User: The target is a bacterial DUF4258 domain-containing protein.

Target sequence: MDYRLTRHAIEGLGERSIPLQLVEMVLADPEQQFEEDGLMVYQSRFEGTQGKTYLLRVFVNTAVSPARVVTVYRTSKLNKYWR

Starting nanobody, numbered sequentially: QVQLQESGGGLVMTGGSLRLSCAVSGRTFSIYVMAWFRQAPGKEREFVSGMLWSGGSTYSADSVKDRFTISRDKTKNTVYLQMNSLKPEDTAVYYCAAYVLEEVPDDGTYRVTTYWGQGTQVTVSS

A model of the two together, with the target as the first chain:
């Protein structure tokens, strides 16, 4: 999708050491996508160091064009967020 | 405004190694991420490995993460892909990519622009 990144999203990627390519991969071919609190959530599972599985969650305001990535984070709490 | 030139491709036997280079020139101060992609005949281009331009943080696709390593030379504008334990399925054209962040004036957001090299052929034979 055509998108922009907010400053908050850029800062979050750096603080959390999340590679931009992972965000692009999730946005291009998400394992799951759904609406949460007025934003679209695009999310996929990835294998981290030592074989540990993480969920990358990308929050997008799709009510504007181009879409705006507002928050990105990675979590090991798959049972909580995996749909 | 960023130019990329790959080199180091060639023919190698299964189990062998190659080191690809990507020479980067132009407005390199605006680069956020460098990455390697590959494309085999009849397939879509796929992500191989990437790293922050500033260094430190790297990520590789699951299929290559134990065999391929991305790096850069801090004294040169050159990015490398060290490929070990090569397999026939690694045969592809390998592309270097630069992800450039540009602030959109008066918008408070950033656009990502991706620049691509011409590619270098890697062929892994039995």
């Amino acid at each position: 999708m055509d998108y922009r990144l907010t400053r908050h999203a850029i800062e979050g990627l750096g603080e959390r050491s999340i590679p931009l390519q992972l965000v692009e991969m999730v946005l291009a071919d998400p394992e799951q996508q759904f609406e949460e609190d007025g934003l679209m959530v695009y999310q996929s599972r990835f294998e981290g160091t030592q074989g540990k599985t993480y969920l990358l969650r990308v929050f997008v305001n799709t009510a504007v064009s181009p879409a705006r990535v507002v928050t990105v984070y990675r979590t090991s709490k798959l049972n909580k967020y995996w749909r | 405004q960023v130019q990329l030139q790959e080199s180091g491709g060639g023919l190698v036997m299964t189990g062998g190694s190659l080191r690809l280079s990507c020479a980067v020139s132009g407005r390199t101060f605006s680069i956020y991420v460098m990455a390697w992609f590959r494309q085999a005949p009849g397939k879509e281009r796929e992500f191989v490995s990437g790293m922050l331009w500033s260094g430190g943080s790297t990520y590789s696709a699951d299929s290559v993460k134990d065999r391929f390593t991305i790096s850069r030379d801090k004294t040169k504008n050159t990015v490398y892909l060290q490929m070990n334990s090569l397999k026939p399925e690694d045969t592809a054209v390998y592309y270097c990519a630069a992800y450039v962040l540009e602030e959109v004036p008066d918008d408070g957001t950033y656009r990502v622009t991706t620049y691509w090299g011409q590619g270098t052929q890697v062929t892994v034979s039995s």

All structures and changes in binding here are computed, not measured.

In the first trial, L101→N replaces a CDR3 leucine resting against target I10. Does it weaken the binder?

Reply: Yes, predicted binding is far weaker, and no reliable pose emerges. A polar amide probably cannot replace leucine's hydrophobic contact.

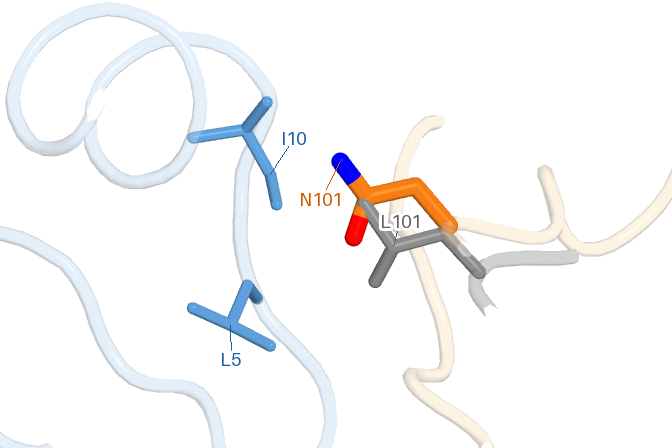
L101→N near target L5 and I10, with the old side chain gray, the new orange and target residues blue. Dashes in these pictures mark polar contacts in a single prediction; the discussion ignores those that don't recur across predictions.

User: CDR1's A35 grazes target Q21. Does A35→S hurt binding?

Reply: No, predicted binding is essentially unchanged. Serine hydrogen-bonds to Q21, perhaps only repaying the cost of shedding water. The parent sequence stays.

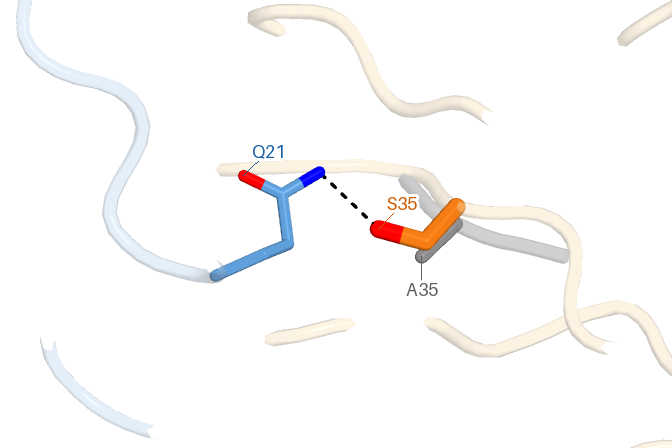
A35→S beside target Q21.

User: CDR2's Y59 lies against target P19 and L22, and CDR3's R111 sits near the like-charged target R4. Are Y59→W and R111→Y together expected to increase affinity?

Reply: No, a decrease is expected. Tryptophan keeps P19 but loses L22, while Y111 makes no lasting contact. Lost packing may outweigh any relief from repulsion, though neither replacement is isolated.

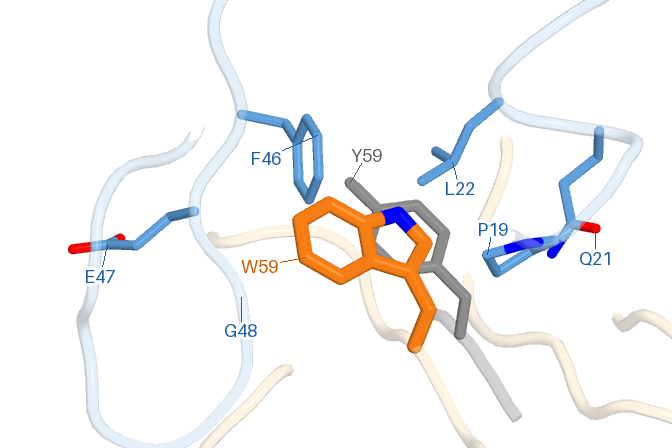
Y59→W near target P19, L22 and F46.

User: Is Y59→L, at that same tyrosine, predicted to bind more strongly?

Reply: No, it appears to bind more weakly. Leucine still reaches target P19 and L22, so the ring's flat shape may matter.

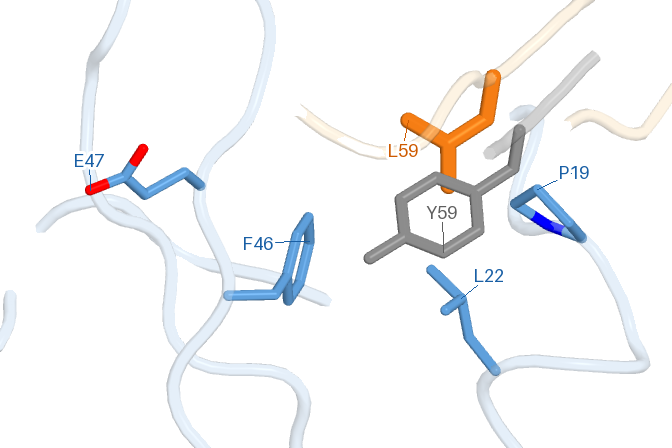
Y59→L near target P19 and L22.

User: Claim: Y59→F, which removes that tyrosine's hydroxyl, improves on the parent sequence. Agree or disagree?

Reply: Disagree; it's predicted to be about equal. Phenylalanine retains target L22 though not P19, suggesting the ring matters more than the hydroxyl.

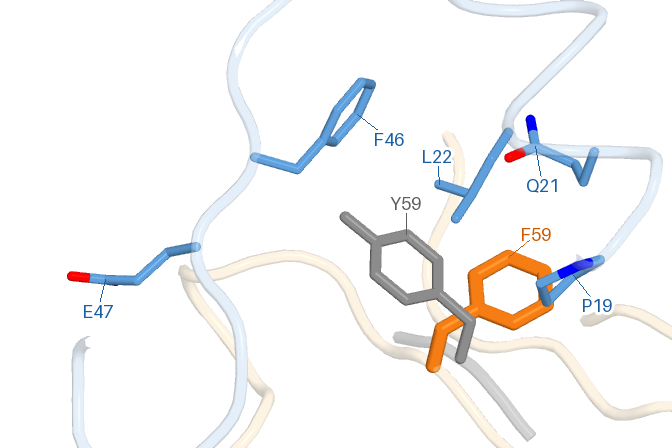
Y59→F near target P19 and L22.

User: Assess whether Y59→M, swapping the ring for a flexible chain, damages binding.

Reply: It does; predicted binding suffers. Methionine touches target L22 just as phenylalanine does, again pointing to a preference for a six-membered aromatic ring.

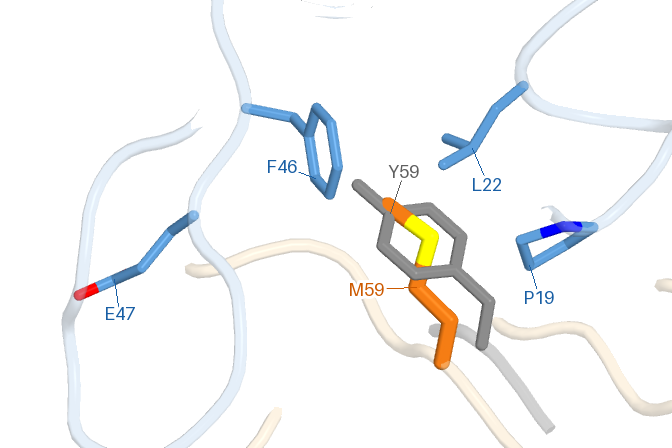
Y59→M near target P19 and L22.

User: CDR2's G50 only brushes target Q21. I wonder whether G50→R makes a weaker binder.

Reply: Yes, far weaker in the prediction, with no dependable pose. There is probably too little room for arginine.

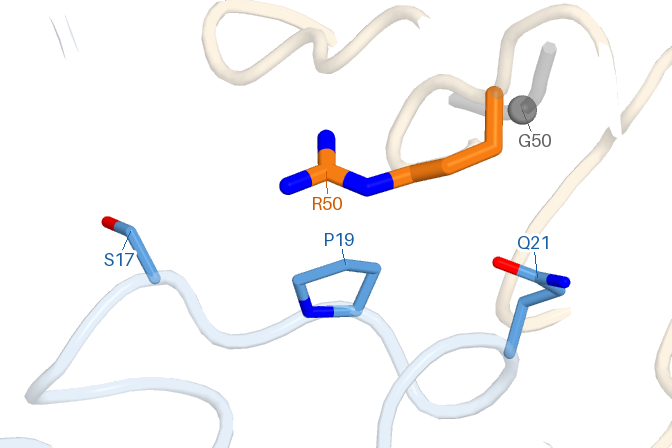
G50→R near target S17, P19 and Q21.

User: The next trial pairs G50→T, at that glycine, with Y110→D. CDR3's Y110 bonds backbone to backbone with target L5, hydrogen-bonds to R7 and packs against R7 and I10. Does the pair hurt?

Reply: Yes, it hurts predicted binding badly, leaving no trustworthy pose. Crowding at position 50, lost packing at 110, or both could be responsible.

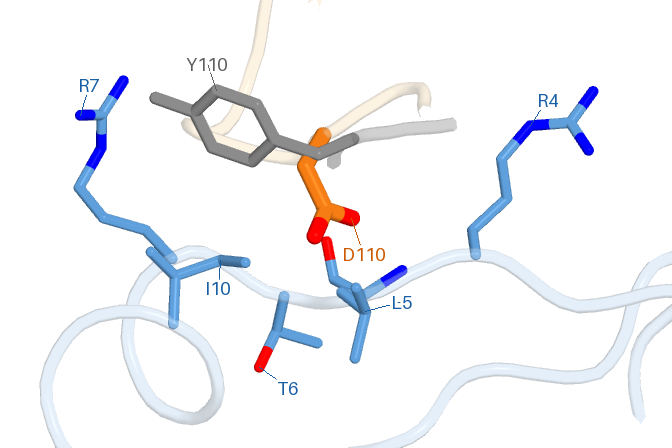
Y110→D laid onto the parent's pose, near target L5, R7 and I10.

User: Is A35→S, beside target Q21, expected to raise affinity when combined with Y110→I, at the tyrosine facing target L5, R7 and I10?

Reply: No real change is expected. Serine again bonds to Q21. Isoleucine loses R7 but keeps the backbone bond and packs against L5 and I10, which may compensate. Binder T109 and V112 lose target L5 and Y3, respectively.

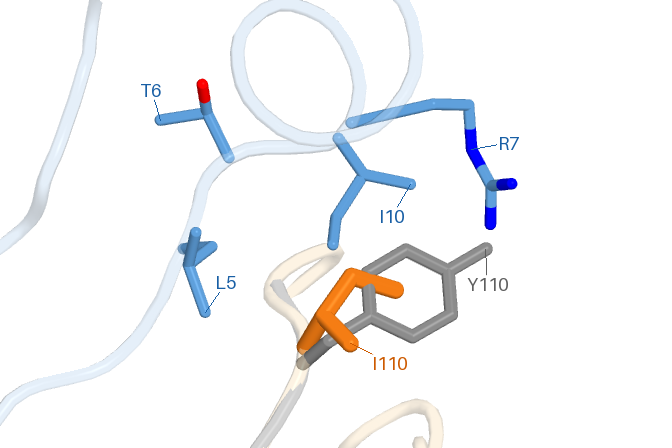
Y110→I near target L5, R7 and I10.

User: CDR3's V104 leans on target R4, and A35 skims target Q21. Is A35→V with V104→L predicted to bind more strongly?

Reply: No, it appears comparable. Valine packs against Q21, leucine keeps R4, and binder L52 gains target S17. Both sites seem to tolerate slightly more bulk.

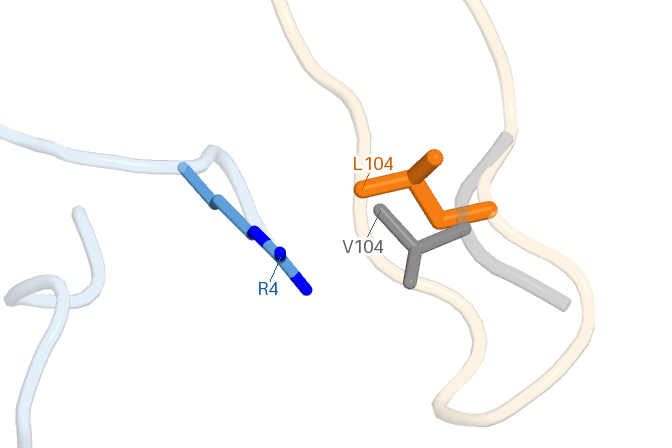
V104→L beside target R4.

User: CDR2's M51 hardly meets target Q21. Claim: M51→Y makes a better binder.

Reply: Disagree; the prediction is about level. Tyrosine makes no stable target contact, so it probably points away. Binder V33 gains target P19, and binder L52 gains S17 and P19, without evident benefit.

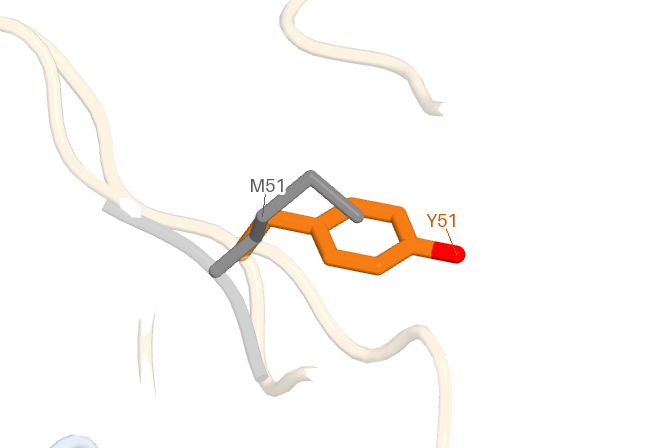
M51→Y, with no target residue close enough to draw.

User: CDR3's V112 nestles against target Y3 and L20. Assess whether V112→L damages binding.

Reply: It doesn't; predicted binding is stable. Leucine keeps both contacts, so either aliphatic side chain seems adequate.

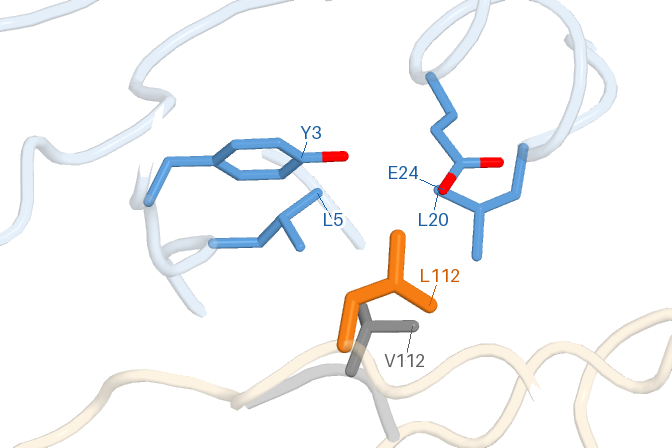
V112→L near target Y3 and L20.

User: CDR1's Y32 rests on target L20, and Y59 on target P19 and L22. Do Y32→R and Y59→K together weaken the binder?

Reply: Yes, it is predicted to be weaker. Arginine holds no contact, lysine scarcely reaches L22, and binder T109 and V112 lose target L5 and Y3. Charges probably suit these hydrophobic patches poorly, though the blame cannot be divided.

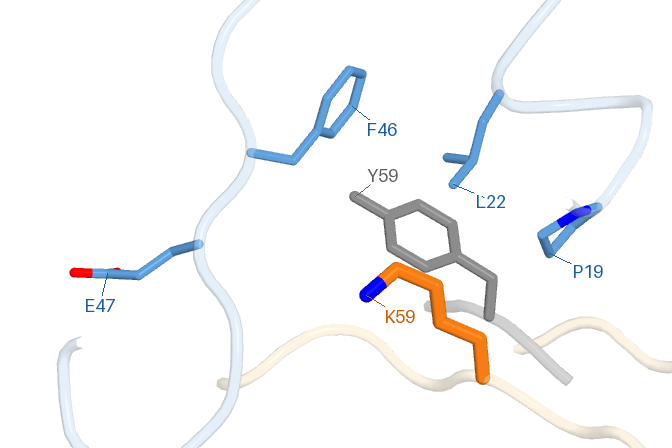
Y59→K near target P19 and L22.

User: Returning to the tyrosine facing target L5, R7 and I10, does Y110→M hurt?

Reply: Yes, predicted binding drops, and the pose is uncertain. Since isoleucine is tolerated alongside A35→S, hydrophobicity alone seems insufficient. A stiffer, strand-favoring residue may better support the backbone pairing.

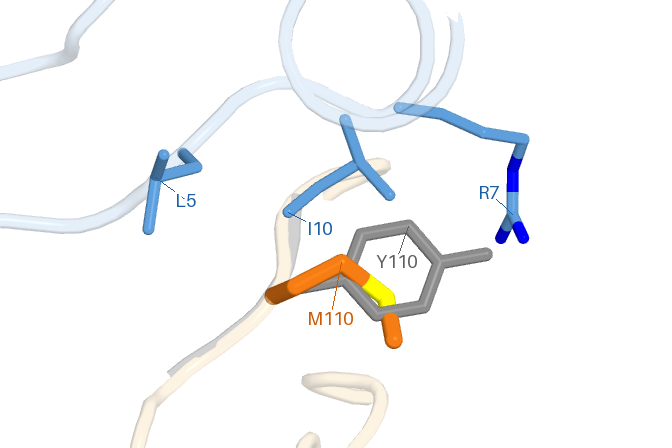
Y110→M near target L5, R7 and I10.

User: CDR1's I31 has no lasting target contact, while CDR3's Y99 lies against target L20, Q21 and E24. Are I31→L and Y99→K expected to increase affinity?

Reply: Yes, a large increase is expected, and this becomes the parent sequence. K99 forms a salt bridge with E24, L31 makes no lasting contact, and binder Y59 gains target Q21. Pairing the acidic E24 with a positive charge is the likeliest explanation, although neither replacement is tried alone.

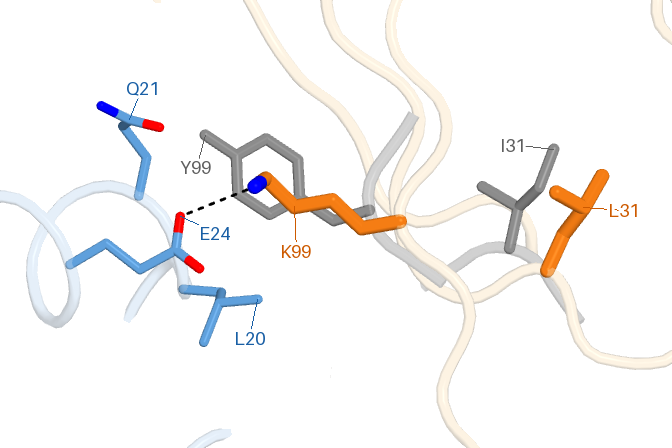
Y99→K and I31→L, with target L20, Q21 and E24.

User: In this parent sequence, CDR1's V33 has no persistent target contact. Is V33→S predicted to bind more strongly?

Reply: Yes, it appears to, and it is carried forward. Serine packs against target P19 and hydrogen-bonds to L20's backbone and to Q21, through both its own side chain and backbone. The pose shifts: binder Y32 gains target P19 and a bond to I18's backbone, and binder A35 packs against Q21. Binder Y59 loses Q21, and Y110 its bond to target R7. A small polar residue probably fits closely enough to satisfy exposed backbone at the start of this target helix.

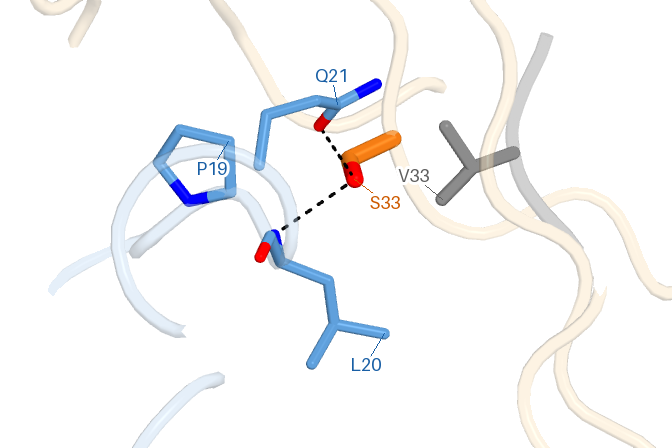
V33→S near target P19, L20 and Q21.

User: CDR2's G56 just brushes target S17. Claim: G56→P improves on the parent sequence.

Reply: Disagree; it's predicted to bind worse. Proline holds no contact, and binder Y59 loses target S17, I18 and F46, although binder Y32 gains a bond to target L13's backbone and T109 packs against target L5. Proline's rigidity may distort the loop that positions Y59.

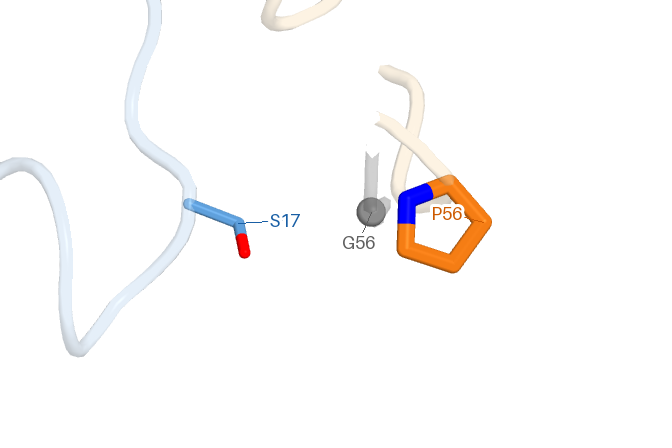
G56→P near target S17.

User: CDR3's T114 lightly touches target E24. Assess whether T114→S damages binding.

Reply: It doesn't; predicted binding improves, and the replacement is kept. Serine also only grazes E24, while binder framework residue F37 gains target M25. The local contacts don't explain the gain.

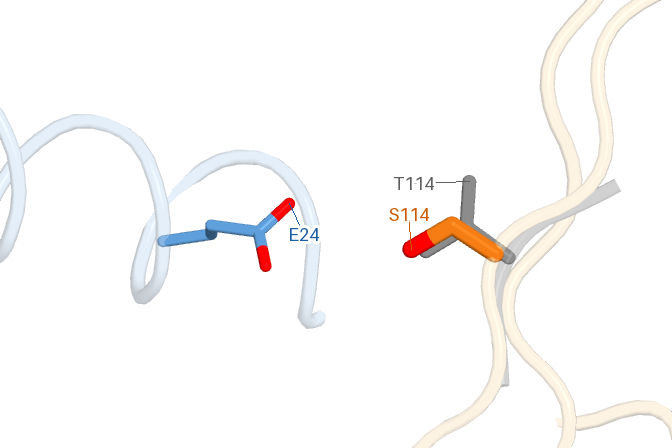
T114→S beside target E24.

User: Which design is best overall, and what does this target want?

Reply: The best carries I31→L, V33→S, Y99→K and T114→S. It has a confidently modelled interface and is predicted to bind far better than the start.

Final sequence: QVQLQESGGGLVMTGGSLRLSCAVSGRTFSLYSMAWFRQAPGKEREFVSGMLWSGGSTYSADSVKDRFTISRDKTKNTVYLQMNSLKPEDTAVYYCAAKVLEEVPDDGTYRVTSYWGQGTQVTVSS

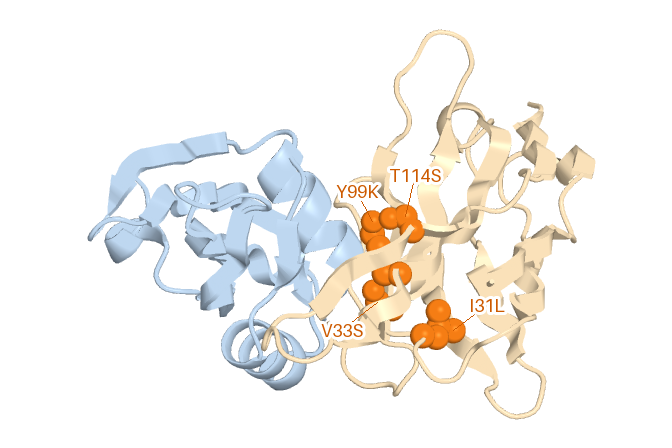
The final complex, target pale blue and binder pale orange, with changed side chains as orange spheres.

Around target P19 to E24, the predictions favor a small hydrogen-bonding residue at binder position 33 and a positive charge at 99. They favor tyrosine or phenylalanine at 59, against target L22, while the binder's aromatic Y32 covers target L20, and F37 and F47 cover M25.

In CDR3, they favor hydrophobic L101 against target I10, a residue such as tyrosine or isoleucine at 110 pairing with target L5's backbone, valine or leucine at 104 and 112, and serine at 114. Binder D107 forms salt bridges with target R4 and R68, though no trial tests it.

The predictions argue against a polar residue at 101, methionine at 110, non-aromatic residues at 59, bulk at glycine 50 and proline at 56.